Shaping a minibinder against a DUF3599 family protein from Bacillales

The binder covers a patch made mostly of beta strands on its target, a DUF3599 family protein from Bacillales. Its last strand pairs with a target strand through backbone hydrogen bonds, and its first helix rests alongside. All structures and binding effects here are computed, not measured.

Target sequence: MITLYQDCIIIYEIGRDGYGKPIKKNEQFIKCRVKEKYQLVKDKSAKEVVSQLEIIISPDVDVKVDDKVEYEGLEYTIISLKITRNTIGEVVKKVIFV

Starting binder, 90 residues: SFYYELLEKLLAKVQEILKKDRGKKYGIVEVTVMGKDYTYDWKLEELGENKYRLIFTDVKKPNLQYIITVIYDEKNDKIDVKNIIREEIQ

Here is the predicted structure of the unmutated complex.
């Protein structure tokens, strides 16, 4: 049971035109829980980097590495995603590191 | 902030539309945010099982939409917000 009282915005850029600009930009307004702490995480290239925010979100939010998050007016790029499953394999928690 | 105040006003309109105007499928609403008026065309999509999608299009910026998906409890006149997306087309 995770209580998500805070707000953030997941930013998805969908498609690219012939000039490399996004065709569509979707901003999903979600509830979350943010922990402002520095911790070592591995990026998409398996390099250790320091994340500054740990953001707990609903399992139903469909987000991936390199999507963006806006929190308190600041934009961050998602470094990594942690998925927690229960004993029968259901996703019960997602954590974003930025 | 502007967006969260706007969304609060639009959610109130979603509840009002689903209570009073659900059969119309489209319409116009005005909201006031920080002393300024904004006008949205709305469209209603019925998704089944008391689930509804309201698409609000800014009349002054037709490339900008707020898409709000809710479950509506008609008996208690309550909405359960499932998704809020602000969509901007190039």
């Amino acid at each position: 049971m995770i209580t998500l009282y805070q707000d953030c915005i997941i930013i998805y850029e969908i498609g690219r035109d012939g000039y490399g600009k996004p065709i569509k930009k979707n901003e999903q307004f979600i509830k979350c829980r943010v922990k402002e702490k520095y911790q070592l995480v591995k990026d998409k290239s398996a390099k250790e980097v320091v994340s500054q925010l740990e953001i707990i979100i609903s399992p139903d939010v469909d987000v991936k590495v390199d999507d963006k998050v806006e929190y308190e007016g600041l934009e961050y790029t998602i470094i990594s995603l942690k998925i927690t499953r229960n004993t029968i394999g259901e996703v019960v928690k997602k954590v974003i590191f930025v | 902030s502007f967006y969260y105040e706007l969304l609060e006003k639009l959610l109130a309109k979603v509840q009002e539309i689903l209570k009073k105007d659900r059969g119309k499928k489209y319409g116009i609403v005005e909201v006031t945010v920080m002393g300024k008026d904004y006008t949205y065309d709305w469209k209603l999509e019925e998704l089944g099982e008391n689930k509804y999608r309201l698409i609000f299009t800014d009349v002054k910026k037709p490339n900008l939409q707020y898409i709000i998906t809710v479950i509506y409890d008609e008996k208690n006149d309550k909405i359960d917000v499932k998704n809020i997306i602000r969509e901007e087309i190039q």

Each trial is made on, and compared with, the best design so far, called the incumbent.

Is L7A+E88N positive, negative or null for affinity? Strongly negative, by prediction, and the starting design stays. Binder Leu7, in the helix, packs against target Phe29, while Glu88, in the pairing strand, makes a backbone hydrogen bond to target Lys25. The variant has no reliable modelled placement, so its contacts cannot be read and neither substitution can be singled out.

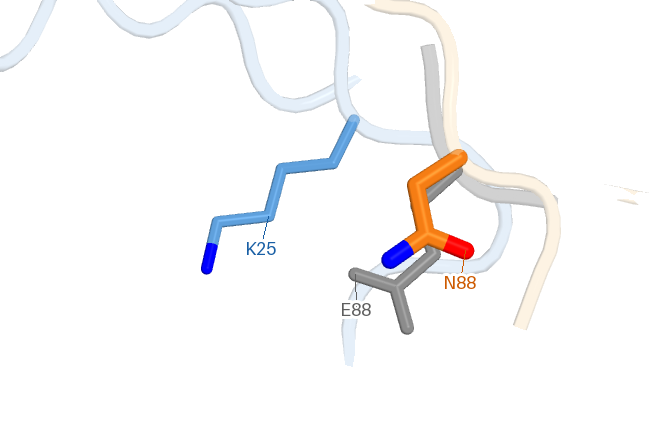
E88N beside target Lys25, with the old side chain gray, the new one orange and the target blue. The close-ups each come from a single predicted structure, whose polar contacts are dashed; the text counts only contacts that most of the models share.

What does E87Q+Q90M do to binding? It enhances predicted binding, and both substitutions enter the incumbent. Binder position 87 trades a salt bridge with target Lys24 for a hydrogen bond to Asn26. At the binder's tail, Met90 keeps glutamine's contacts with target Ile23 and also packs against Pro22 and Lys24. A nonpolar side chain plausibly suits these carbon-rich surfaces, though this trial cannot divide the credit.

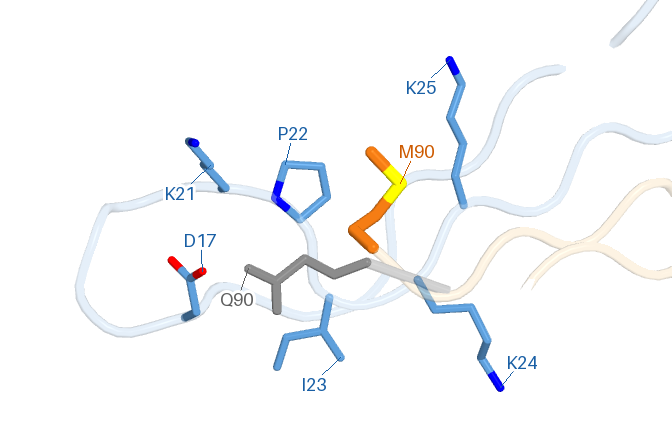
Q90M with target Asp17 and Lys21 through Lys25.

Briefly, how does I84W+E88L affect binding? It is expected to impair it, and the pair is dropped. Binder Trp84 packs against target Phe29 as isoleucine does, and both substituted positions keep their backbone hydrogen bonds. Nearby, binder Gln87 gains packing on target Asn26, while Ile89 loses it on Lys24. Tryptophan's bulk may disturb the strand, but Leu88 could also be responsible.

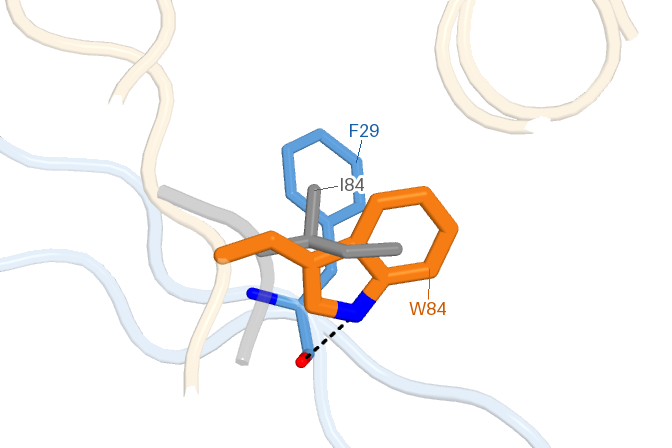
I84W beside target Phe29.

Is L7A+R86K positive, negative or null for affinity? Negative, most likely, so neither is kept. Binder Ala7 loses leucine's contact with target Phe29. Lys86 keeps arginine's backbone bond and packing with target Glu27, but loses the salt bridge despite having the same charge. Either loss could matter, and new packing by binder Tyr4 on target Ile9 and Gln87 on Asn26 apparently fails to compensate.

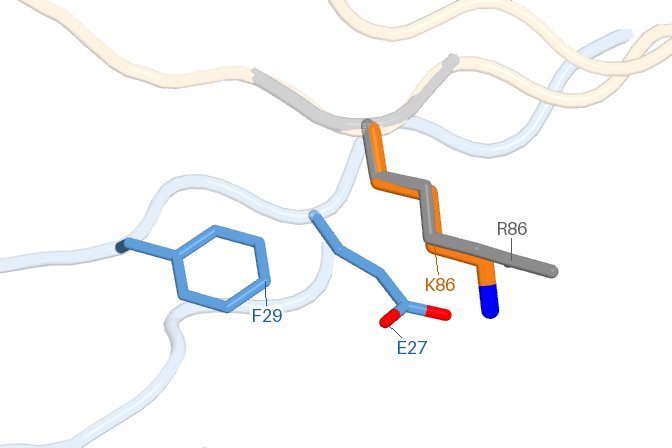
R86K with target Glu27 and Phe29.

What does Y3R do to binding? It strengthens modelled binding and joins the incumbent. In the binder's helix, Arg3 packs against target Phe29 as tyrosine does, and adds a salt bridge to Glu70. Arginine probably suits this spot because its long stem can lie against the ring while its charged tip reaches the acid.

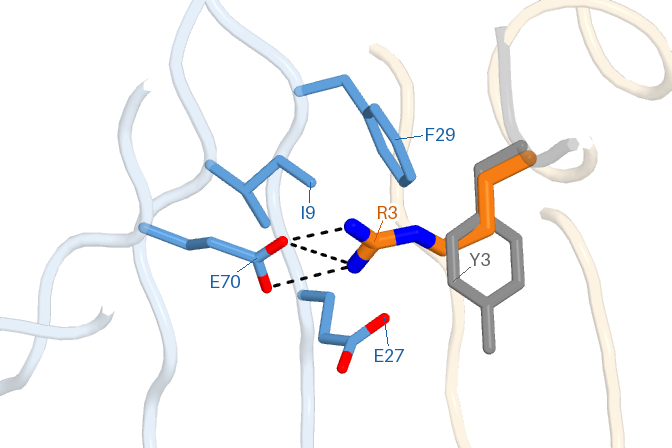
Y3R with target Ile9, Glu27, Phe29 and Glu70.

And E46Q, in brief? It has no appreciable predicted effect, and the incumbent stands. Binder position 46, in the second strand, makes no lasting contact with the target as either glutamate or glutamine, which probably explains why removing its charge matters little.

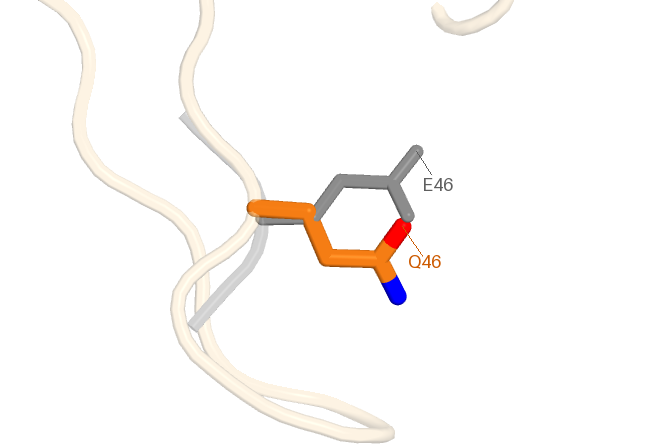
E46Q, with no target residue close enough to be drawn.

Is R3V+L7M positive, negative or null for affinity? It is predicted to be strongly negative and is discarded. Both new binder side chains still pack against target Phe29, but valine cannot form arginine's salt bridge with Glu70. That loss is a likely contributor, although flexible methionine may also fit less well than Leu7.

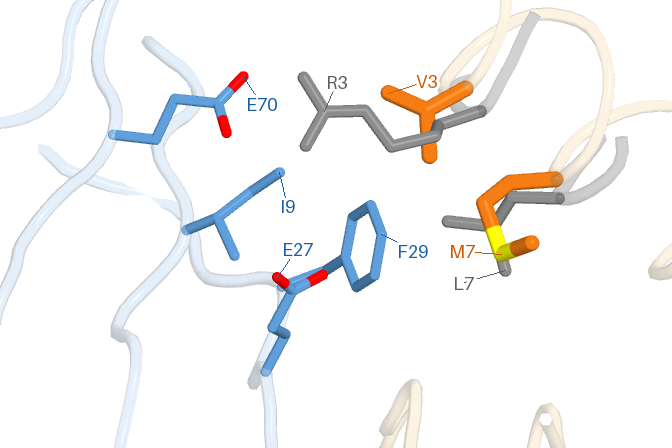
R3V+L7M with target Ile9, Glu27, Phe29 and Glu70.

What does N83E do to binding? It enhances computed binding and is carried forward. Binder Asn83, in the pairing strand, hydrogen-bonds to target Gln28, whereas Glu83 only grazes that residue. The contacts do not explain the gain, but they suggest that this hydrogen bond is dispensable.

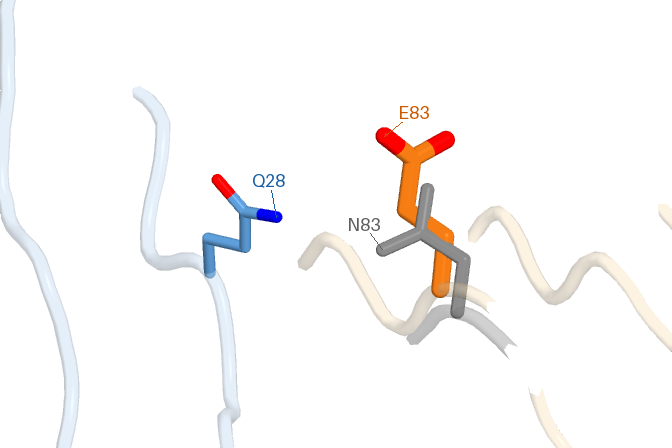
N83E beside target Gln28.

Briefly, does I84M alter binding? Hardly, by prediction, so Ile84 stays. Methionine at this binder position keeps both the backbone hydrogen bond and the packing with target Phe29. Either medium-sized nonpolar side chain seems adequate beside the ring.

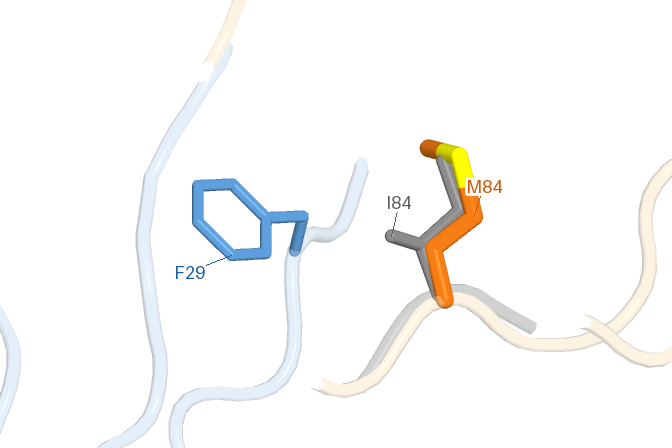
I84M beside target Phe29.

Is Y4I positive, negative or null for affinity? Negative, most likely, and it is not kept. In the incumbent's helix, Tyr4 packs against target Asp7, Ile9 and Phe29. Isoleucine holds none of these contacts steadily, and neighboring binder Arg3 also loses its packing on Phe29. The long, flat ring appears to span a patch that a shorter, branched side chain cannot.

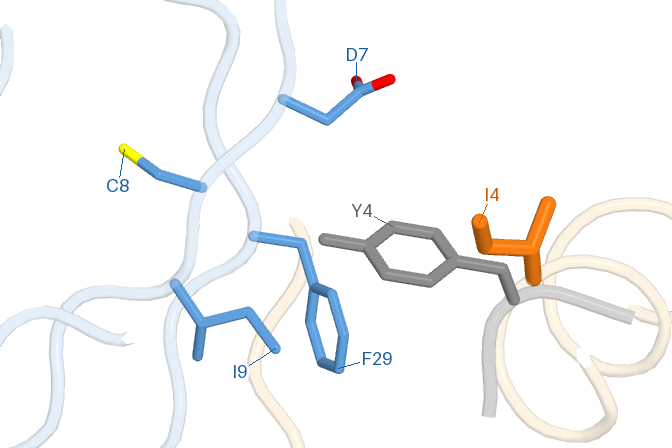
Y4I with target Asp7, Cys8, Ile9 and Phe29.

What does E88K do to binding? It leaves predicted binding about the same, so Glu88 remains. Both residues make the backbone hydrogen bond to target Lys25. Tolerance of a full charge reversal suggests that this binder position works mainly through its backbone.

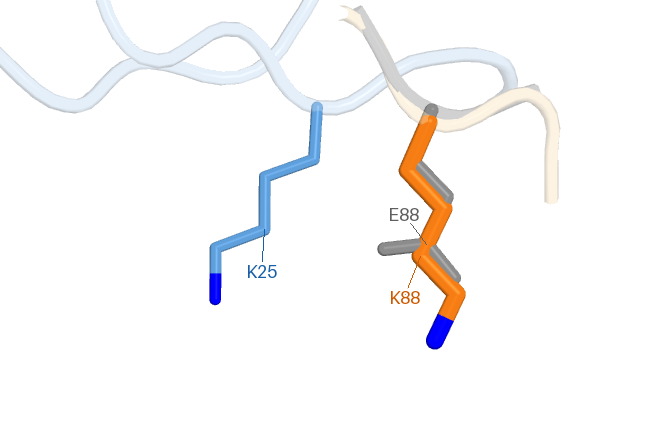
E88K beside target Lys25.

And M90D, in brief? It sharply impairs modelled binding and is rejected. Binder Asp90 keeps the contacts with target Ile23 and gains packing and a salt bridge with Lys21. However, it gives up methionine's packing on Pro22 and Lys24 and puts a negative charge near target Asp17. Lost packing and repulsion together probably outweigh the new ion pair.

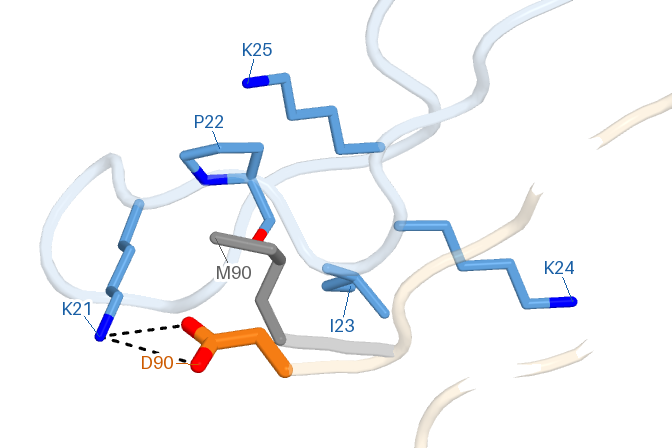
M90D with target Lys21 through Lys25.

Is Y4L positive, negative or null for affinity? The prediction is negative, and Tyr4 is retained. Like isoleucine, leucine at this binder position loses target Asp7, Ile9 and Phe29, and binder Arg3 again comes away from Phe29. Moving the branch point does not help, which suggests that tyrosine offers a reach and shape that greasiness alone cannot replace.

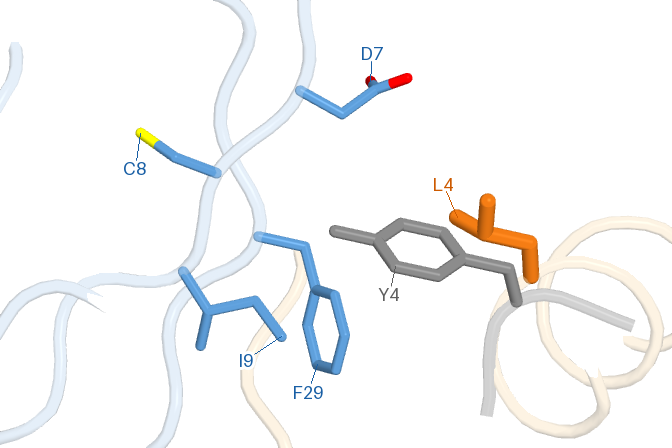
Y4L with target Asp7, Cys8, Ile9 and Phe29.

What does M90Q do to binding? It greatly weakens predicted binding, so Met90 stays. Restoring the binder's original glutamine preserves the backbone bond to target Ile23 but loses the packing on Pro22, Ile23 and Lys24. Since glutamine is uncharged, lost packing seems costly even without repulsion. This reversal also suggests that methionine drove much of the gain from E87Q+Q90M.

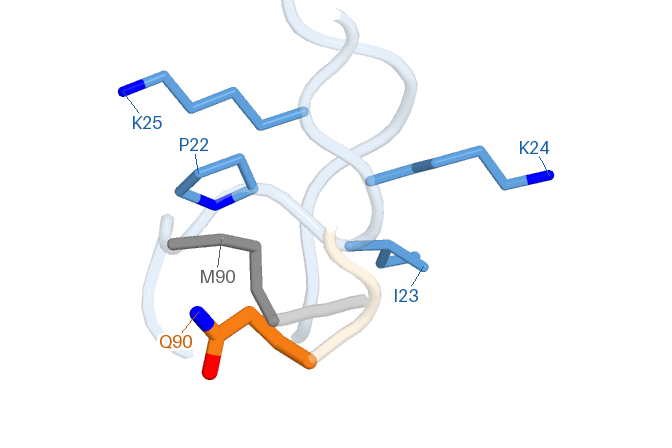
M90Q with target Pro22 through Lys25.

Briefly, how does R3S affect binding? It is expected to impair it and is dropped. In this incumbent, binder Arg3 forms salt bridges with target Glu27 and Glu70 and packs against Phe29; small, neutral serine keeps none of this. Binder Phe2 picks up contact with Phe29, while Arg86 loses its packing on Glu27. Alongside the tyrosine result, this points to a need for both length and positive charge.

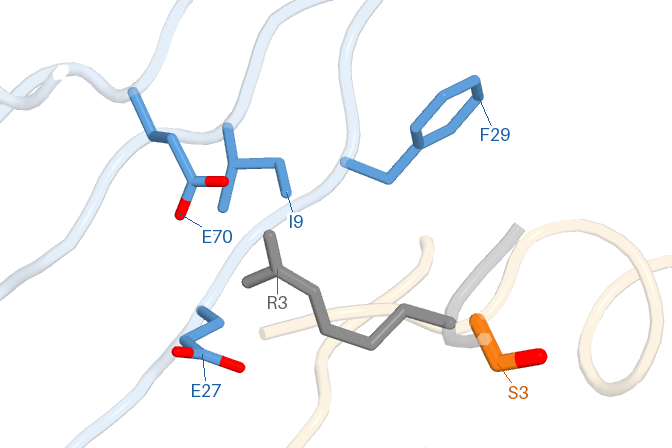
R3S with target Ile9, Glu27, Phe29 and Glu70.

Is I89L positive, negative or null for affinity? Null, most likely, and the incumbent is unchanged. Binder Ile89 packs against target Lys24, whereas leucine only brushes Ile23 and Lys24. Close packing at this end of the strand seems to contribute little.

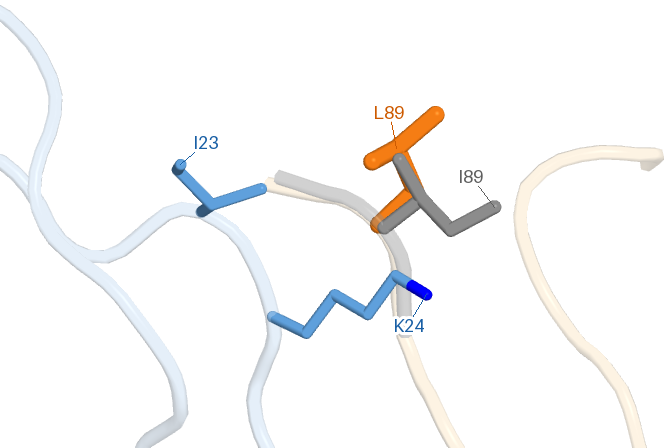
I89L with target Ile23 and Lys24.

The best design overall carries Y3R+N83E+E87Q+Q90M. It is predicted to bind far better than the starting design, and its interface is modelled with confidence.

Final binder: SFRYELLEKLLAKVQEILKKDRGKKYGIVEVTVMGKDYTYDWKLEELGENKYRLIFTDVKKPNLQYIITVIYDEKNDKIDVKEIIRQEIM

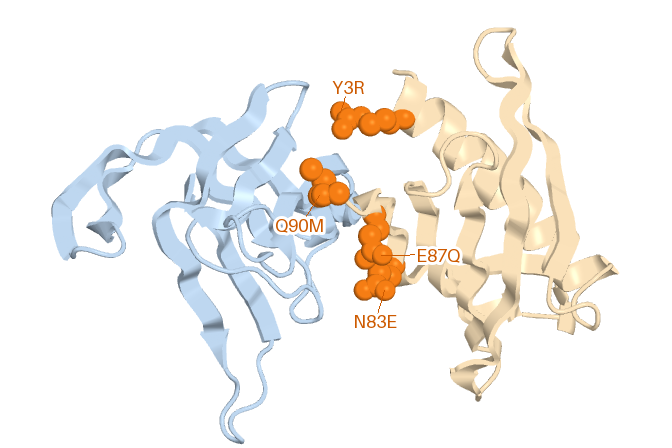
The whole final complex, with the target pale blue, the binder pale orange and side chains that differ from the start as orange spheres.

For this target, the predictions favor a binder strand whose positions 84, 86, 88 and 90 pair by their backbones with target Phe29, Glu27, Lys25 and Ile23. The clearest side-chain preferences are for a long, positive arginine at binder position 3, reaching target Glu27 and Glu70; a tyrosine ring at 4, covering Asp7, Ile9 and Phe29; and a nonpolar methionine at 90, against Pro22, Ile23 and Lys24.

Binder Leu7 on target Phe29, Arg86 on Glu27 and Gln87 on Asn26 are reasonable to keep, although they were changed only in combinations. Glutamate is favored over asparagine at binder position 83, for unclear reasons. Position 84 accepts isoleucine or methionine, 88 glutamate or lysine, and 89 isoleucine or leucine. The predictions argue against short, neutral side chains at 3, branched aliphatic ones at 4, and polar or acidic ones at 90, even where these bring a new salt bridge.